# Fitting a minibinder to a Planctomycetota outer membrane receptor protein

The surface that the binder covers on this target is a patchwork of short helices, strands and connecting loops, with acidic, basic and aromatic side chains lying near one another. The target is an outer membrane receptor protein from Planctomycetota, and the sequence used here may be a single domain of it.

Target sequence: MNIYKLKPRNPGSDVWDGSNFKGSLIVRAKESDNALRMARLKYKRTQMHKIESQETAYGPWTGANTDFEYVTDSKYSIDGDEEILEEIS

The binder is a 75-residue miniprotein with two helices.

Starting design: NNLLSGANLTPAERRRLRRIKRRSERIIKKLKKISSKIEASPDPGSPAGIARLRTIKTPLGIAHISADIAQARLN

Modelled complex:
Amino acid sequence: MNIYKLKPRNPGSDVWDGSNFKGSLIVRAKESDNALRMARLKYKRTQMHKIESQETAYGPWTGANTDFEYVTDSKYSIDGDEEILEEIS
Amino acid sequence: NNLLSGANLTPAERRRLRRIKRRSERIIKKLKKISSKIEASPDPGSPAGIARLRTIKTPLGIAHISADIAQARLN
Repeated sequence: MNIYKLKPRNPGSDVWDGSNFKGSLIVRAKESDNALRMARLKYKRTQMHKIESQETAYGPWTGANTDFEYVTDSKYSIDGDEEILEEIS
Repeated sequence: NNLLSGANLTPAERRRLRRIKRRSERIIKKLKKISSKIEASPDPGSPAGIARLRTIKTPLGIAHISADIAQARLN
């Protein structure tokens, strides 16, 4: 497993307007795509009354809208199941 | 306005959605192979490694979203 830090690239942009969490995430995952998908599934937009694009429908935690990096000195073990370990607001 | 509402689907619409889902899943499979190779390389966290991963992760995310939307409409 790896430890990733995910954060919004442009949290003030329109793609993030419907999101209920715009901070950083610390995620244990096998690969970065797994980490991004876990974030998309947990932090969906809260109101889906109108779908204007695929990105708007499933929230903004995608490779286009999310910066990610490897974390090598975290307090979290790389041994364990895939998990969102921490929310950093 | 149309597709995430869960409206009644014709057989033709169902076939189209299943085709979209299968195509998206094949794209996911191919791109995950490339992404996994980059992440297994000696220095995937370097600026060059992150840039290569971002190039792959953008279309990979779109394919995941397309597959998820198609499945939600089929449900």

Every structure and every verdict on binding here comes from computation, and none from experiment. Each trial makes one or two substitutions in the parent, meaning the best design so far, and is judged against it. The first parent is the starting design, which the prediction cannot place on the target with any certainty.

## Along the binder's first helix

Trial 1 makes Pro11→Lys in the first helix and comes out about level with the parent in the prediction. Lysine adds a positive charge and frees the backbone from proline's ring, but neither version has a reliable position on the target. Pro11 stays.

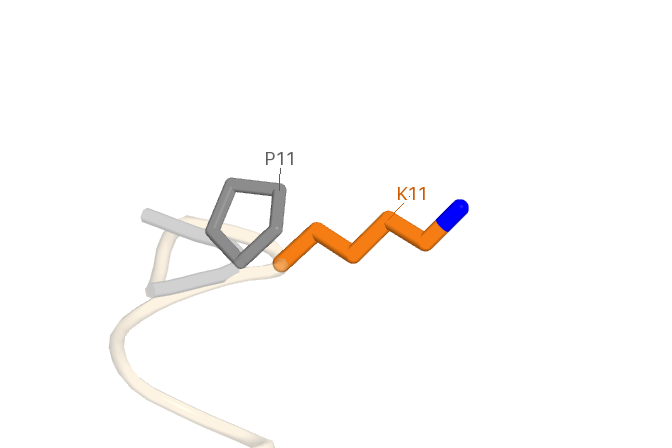
Pro11→Lys, with the old side chain gray and the new one orange; target residues are blue in close-ups, but none is near enough to appear here. Dashes in these pictures mark polar contacts in a single prediction; a bond that most other predictions lack is treated as absent in the text.

In trial 2, Glu39→Arg reverses a charge farther along that helix, and the variant comes out behind in the prediction. Its placement is as uncertain as the parent's, so there are no contacts to explain the loss.

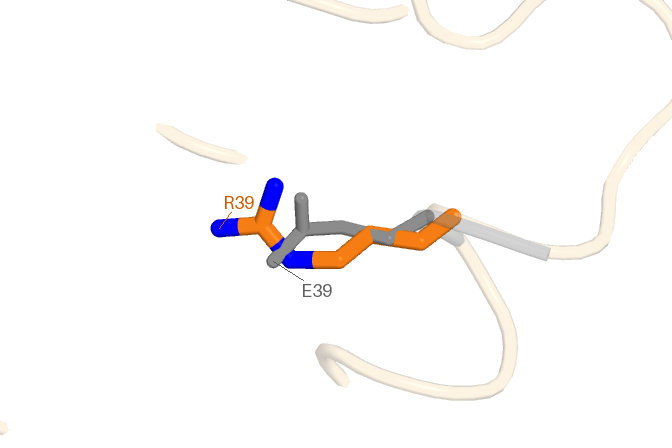
Glu39→Arg, with the old binder laid onto the new pose and no target residue close enough to draw.

Trial 3, Glu39→Leu + Asp68→Ser, also lands behind in the prediction. It removes an acidic side chain from each helix, and the binder still finds no definite site. The loss cannot be assigned to either substitution.

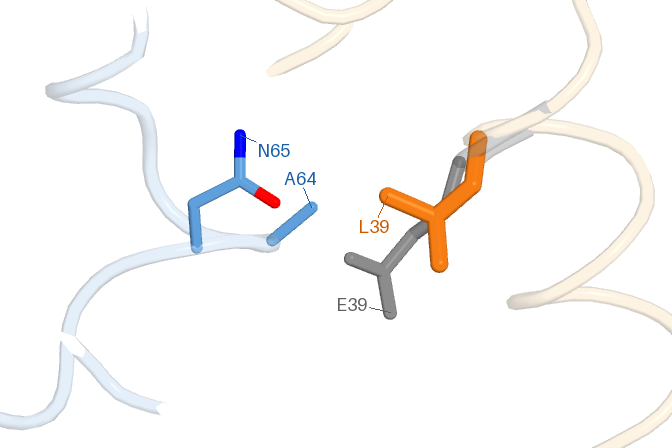
Glu39→Leu near target Ala64 and Asn65, with the old binder laid onto the new pose.

The prediction puts trial 4, Glu39→Val + Thr58→Trp, behind the parent. Valine is a poor helix former, and tryptophan adds considerable bulk to the second helix, but without a trustworthy complex these are only possible causes. The starting design remains the parent.

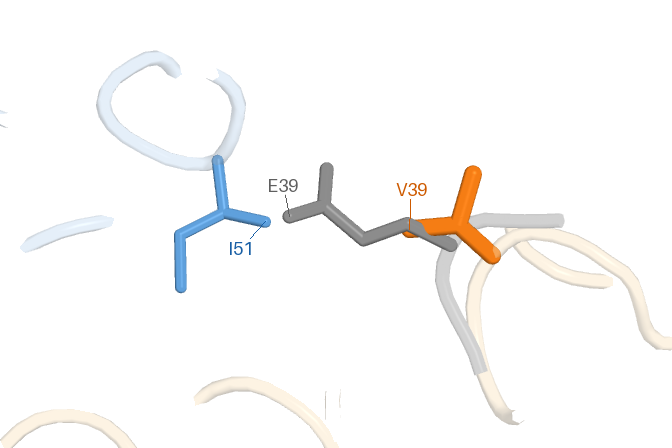
Glu39→Val near target Ile51, with the old binder laid onto the new pose.

## The target's strands and the neighboring helix

Trial 5 combines Lys32→Ser + Ile50→Leu, one in each helix, and comes out ahead in the prediction. The binder now takes a well-defined position. Its Leu50 rests against target Phe68 and Tyr70, two aromatic residues on a strand, while its Ser32 only grazes target Asp33.

Leucine and isoleucine are the same size, but leucine branches farther from the backbone and sits more comfortably in a helix. Its shape may suit the two rings better, although this trial alone cannot separate the substitutions. Both pass into the new parent.

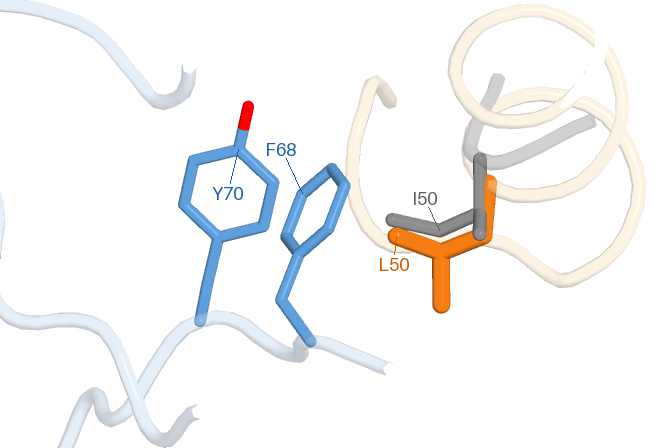
Ile50→Leu beside target Phe68 and Tyr70.

With Lys57→Tyr in the second helix, trial 6 falls far behind in the prediction. The parent's Lys57 hydrogen-bonds to target Ser32 and lies against that residue, Asp33 and Gly63. With tyrosine, the binder no longer has a dependable placement. A rigid ring may be unable to fit where a flexible lysine can bend.

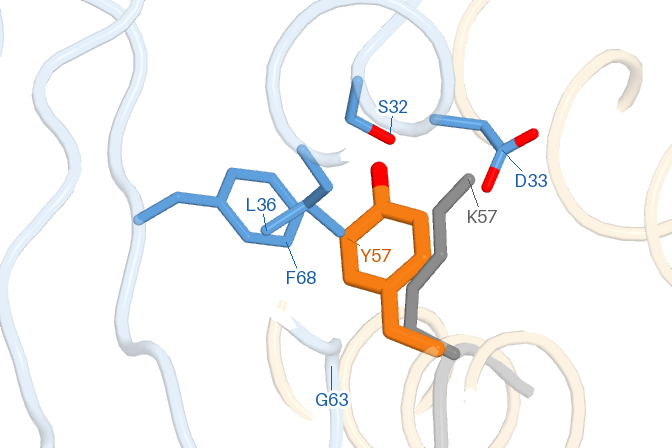
Lys57→Tyr among target Ser32, Asp33, Leu36, Gly63 and Phe68, with the variant laid onto the parent's pose.

Trial 7 brings Glu39→Phe + Leu60→Gly and comes out far behind in the prediction. In this parent, binder Glu39 hydrogen-bonds to the side chains of target Tyr4, Ser32 and Tyr70, as well as the backbone of Ser32, despite lying against the similarly charged target Glu31. Binder Leu60 leans on target Asp33.

Phenylalanine cannot make those hydrogen bonds, and glycine both removes a side chain and tends to loosen a helix. Either change could explain why the modelled complex becomes uncertain.

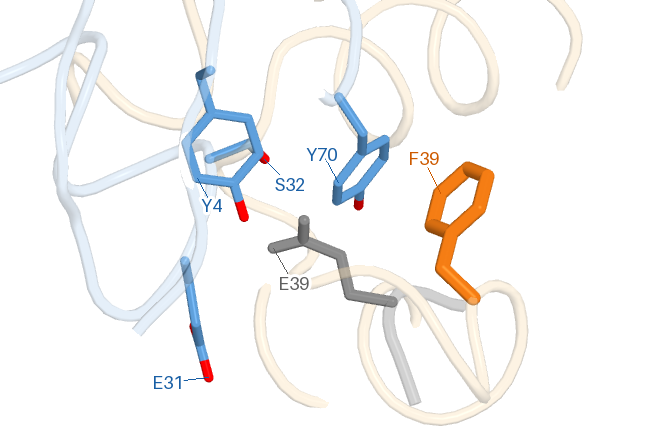
Glu39→Phe with target Tyr4, Glu31, Ser32 and Tyr70, the variant laid onto the parent's pose.

Arg54→Pro, in the second helix, leaves trial 8 far behind in the prediction. Binder Arg54 forms a salt bridge with target Asp67 and lies against target Arg9, a like charge. Proline removes that possible repulsion, but it also gives up the salt bridge and lacks the backbone hydrogen that a helix uses to hold its shape. The variant cannot be placed reliably, perhaps for both reasons.

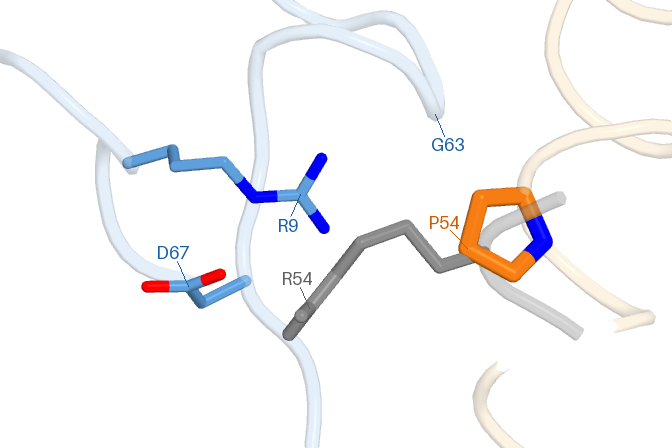
Arg54→Pro near target Arg9, Gly63 and Asp67.

Trial 9 makes Lys57→Asn and comes out far ahead in the prediction. Asparagine keeps the hydrogen bond to target Ser32 and now nestles against target Leu36 in place of Asp33 and Gly63. Other contacts appear along the second helix: binder Arg54 and Thr58 hydrogen-bond to the backbone of target Gly63 and Ala64, respectively, and binder His64 meets target Arg37.

A plausible reading is that the shorter polar side chain lets the whole helix settle more snugly, which also fits the poor result with bulky tyrosine. The effect of a substitution can reach well beyond its own contacts. Asn57 is carried forward.

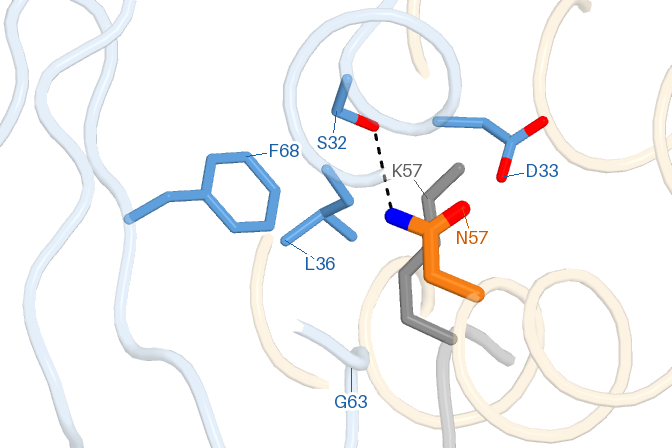
Lys57→Asn among target Ser32, Asp33, Leu36, Gly63 and Phe68.

## The charged patches at target Arg37 and Glu31

In trial 10, Asp68→Trp near the end of the second helix puts the design far behind in the prediction. The parent's Asp68 forms a salt bridge with target Arg37. Tryptophan is uncharged and much larger, and with it the binder loses its defined position. Lost charge, added bulk or both could be responsible.

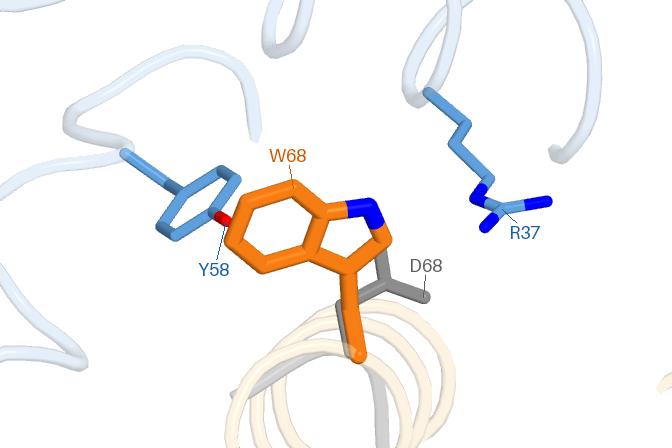
Asp68→Trp beside target Arg37 and Tyr58, with the variant laid onto the parent's pose.

Trial 11 pairs Ser36→Leu + Leu50→Tyr and finishes far behind in the prediction. Binder Ser36, in the first helix, hydrogen-bonds to target Glu31, which a leucine side chain cannot do. Tyrosine, meanwhile, may crowd the spot where Leu50 meets target Phe68 and Tyr70. No clear arrangement emerges for the variant, and the two effects cannot be told apart.

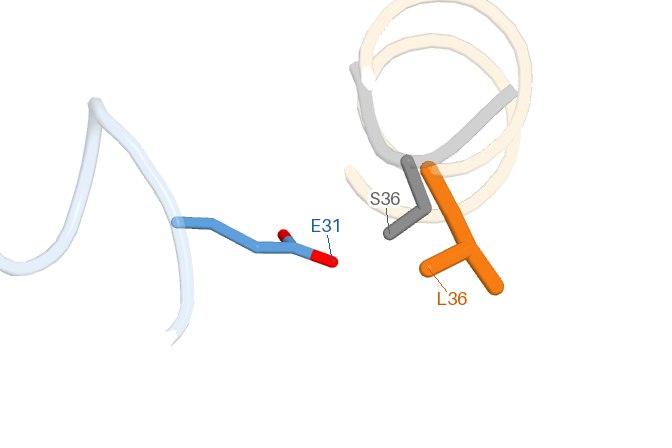
Ser36→Leu beside target Glu31, with the variant laid onto the parent's pose.

Trial 12, Ser32→Lys, restores the binder's original residue and comes out ahead in the prediction. In the parent, this serine only brushes target Glu31. Lysine reaches far enough to form salt bridges with target Glu31 and Asp33 and a hydrogen bond to target Asn34, so its positive charge appears well matched to this acidic patch.

Lys32 joins Leu50 and Asn57 in the parent. The result also suggests that Leu50 was the useful half of trial 5, although Asn57 has changed the context since then. When two substitutions are accepted together, undoing one reveals whether it is still needed.

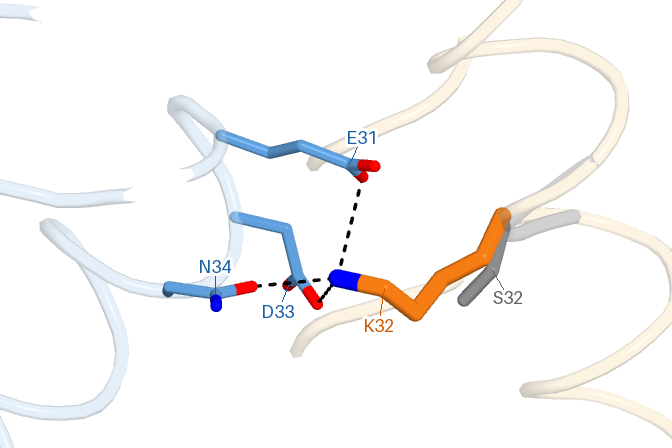
Ser32→Lys with target Glu31, Asp33 and Asn34.

The prediction places trial 13, Asp68→Val, far behind the new parent. Valine cannot form the salt bridge to target Arg37, and the binder's location becomes doubtful. Because valine is close to aspartate in size, bulk alone is unlikely to explain the losses at this position.

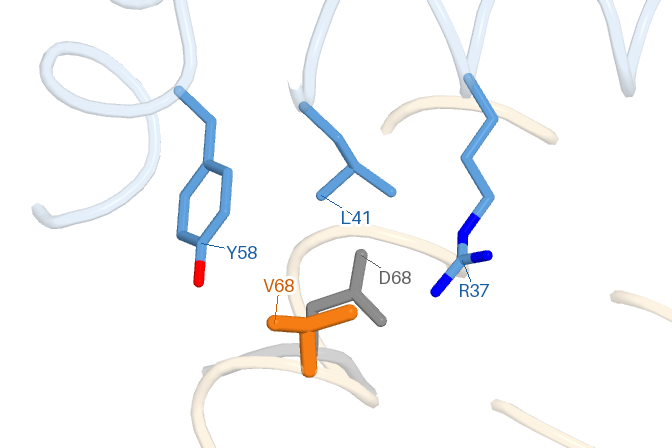
Asp68→Val near target Arg37, Leu41 and Tyr58, with the variant laid onto the parent's pose.

Asp68→Pro, in trial 14, likewise comes out far behind in the prediction. Target Arg37 again loses its charged partner, and no convincing complex results. Proline may also distort the end of the helix.

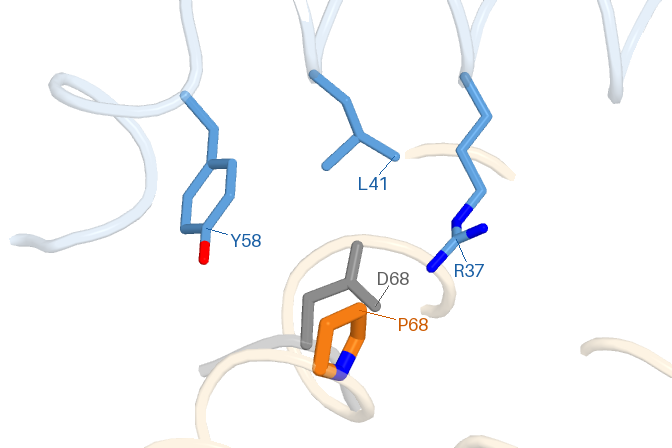
Asp68→Pro near target Arg37, Leu41 and Tyr58, with the variant laid onto the parent's pose.

## The binder's amino terminus and polar helix positions

Trial 15 makes Asn1→Val in the binder's opening loop and ends roughly even with the parent in the prediction. Neither residue keeps a consistent contact with the target, which fits the lack of effect. Asn1 is retained.

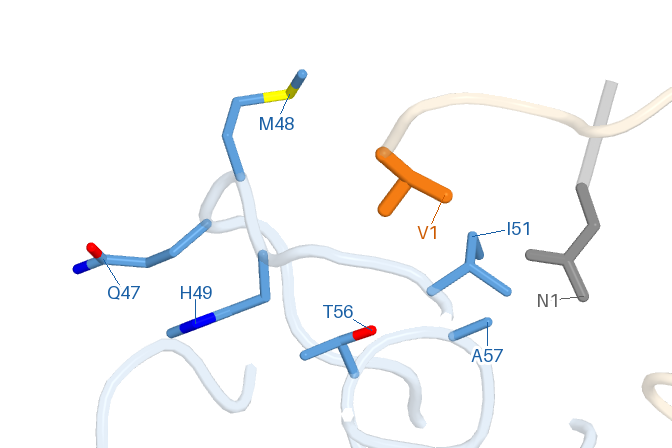
Asn1→Val with target Gln47, Met48, His49, Ile51, Thr56 and Ala57, the old binder laid onto the new pose.

Trial 16, Asp68→Asn, comes out far behind in the prediction. Where aspartate pairs with target Arg37, asparagine has no lasting partner. The binder shifts, and two other close contacts disappear: binder Glu39 against target Ser32, and binder Ile65 against target Arg40.

Asparagine has nearly the shape of aspartate without its charge, making this the cleanest comparison at the position. Together with tryptophan, valine and proline, it points to the negative charge as an anchor for this end of the binder.

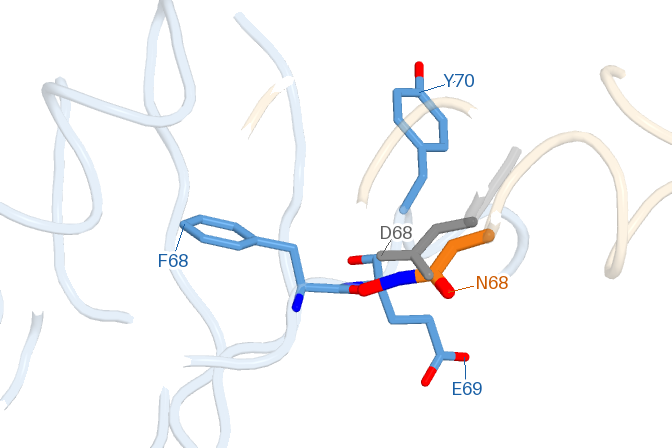
Asp68→Asn with target Phe68, Glu69 and Tyr70, the old binder laid onto the new pose.

With Ser35→Arg in the first helix, trial 17 drops far behind in the prediction. Binder Ser35 makes only glancing contact with target Glu31, and the arginine variant has no secure placement. So faint a contact does not explain so large a loss. Arginine may simply be too big here, even with an opposite charge nearby.

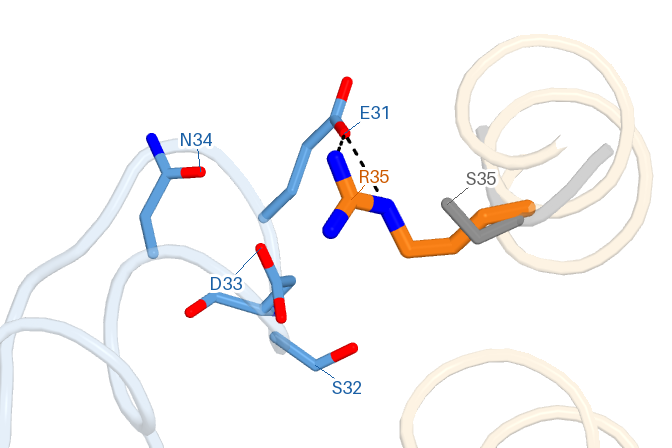
Ser35→Arg near target Glu31, Ser32, Asp33 and Asn34.

Trial 18 makes Glu39→His and comes out behind in the prediction. Histidine keeps the hydrogen bond to target Tyr70, adds one to target Asn2 and lies against target Glu31 without the charge repulsion. However, it gives up the bonds to target Tyr4 and to both the side chain and backbone of target Ser32.

Elsewhere, binder Ser35 gains a hydrogen bond to target Glu31 and binder Asn57 comes against target Asp33, while binder Thr58 no longer rests on target Ala64. On balance, glutamate's hydrogen-bond network seems worth more than relief from the neighboring charge, and Glu39 stays.

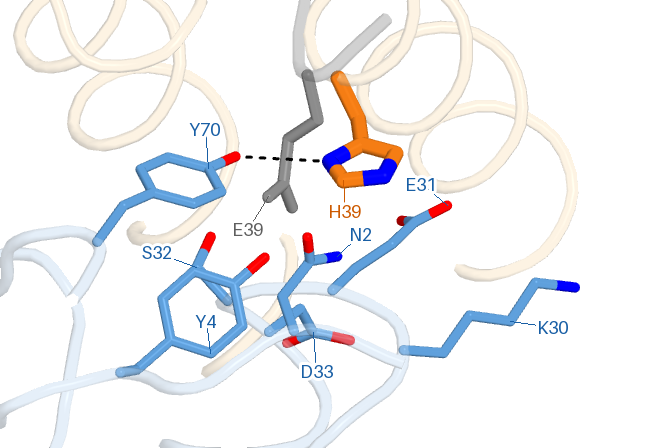
Glu39→His among target Asn2, Tyr4, Glu31, Ser32 and Tyr70.

## The interface as a whole

The best design overall is the one from trial 12, which comes out far ahead of the start in the prediction and has a confidently modelled interface. Because Lys32 is restored, it differs from the starting design only by Ile50→Leu + Lys57→Asn.

Final design: NNLLSGANLTPAERRRLRRIKRRSERIIKKLKKISSKIEASPDPGSPAGLARLRTINTPLGIAHISADIAQARLN

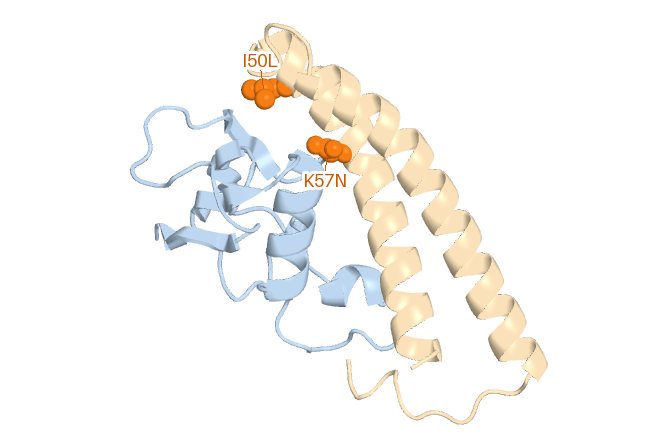
The whole final complex, with the target pale blue, the binder pale orange and the side chains that differ from the start shown as orange spheres.

On the binder's first helix, the predictions favor charged and polar side chains. Position 32 does better with a long, positive lysine that reaches target Glu31 and Asp33. Position 39 suits glutamate, which accepts hydrogen bonds from target Tyr4, Ser32 and Tyr70. Small serines fit at 35 and 36 beside target Glu31, though the evidence for 36 comes from a paired substitution.

On the second helix, they favor leucine at 50 against target Phe68 and Tyr70, a compact hydrogen-bonding asparagine at 57 next to target Ser32, and a negatively charged aspartate at 68 facing target Arg37. Binder Arg54 and Thr58 bond to the backbone of the target's Gly63–Ala64 loop. The model also shows nonpolar support that no trial tests, including binder Leu53 on the same aromatic pair as Leu50, and binder Ile65 and Ile69 on target Tyr58.

The predictions disfavor a neutral residue at binder position 68, a large ring at 57, arginine at 35, proline in the second helix and replacements that break up the hydrogen bonds of Glu39.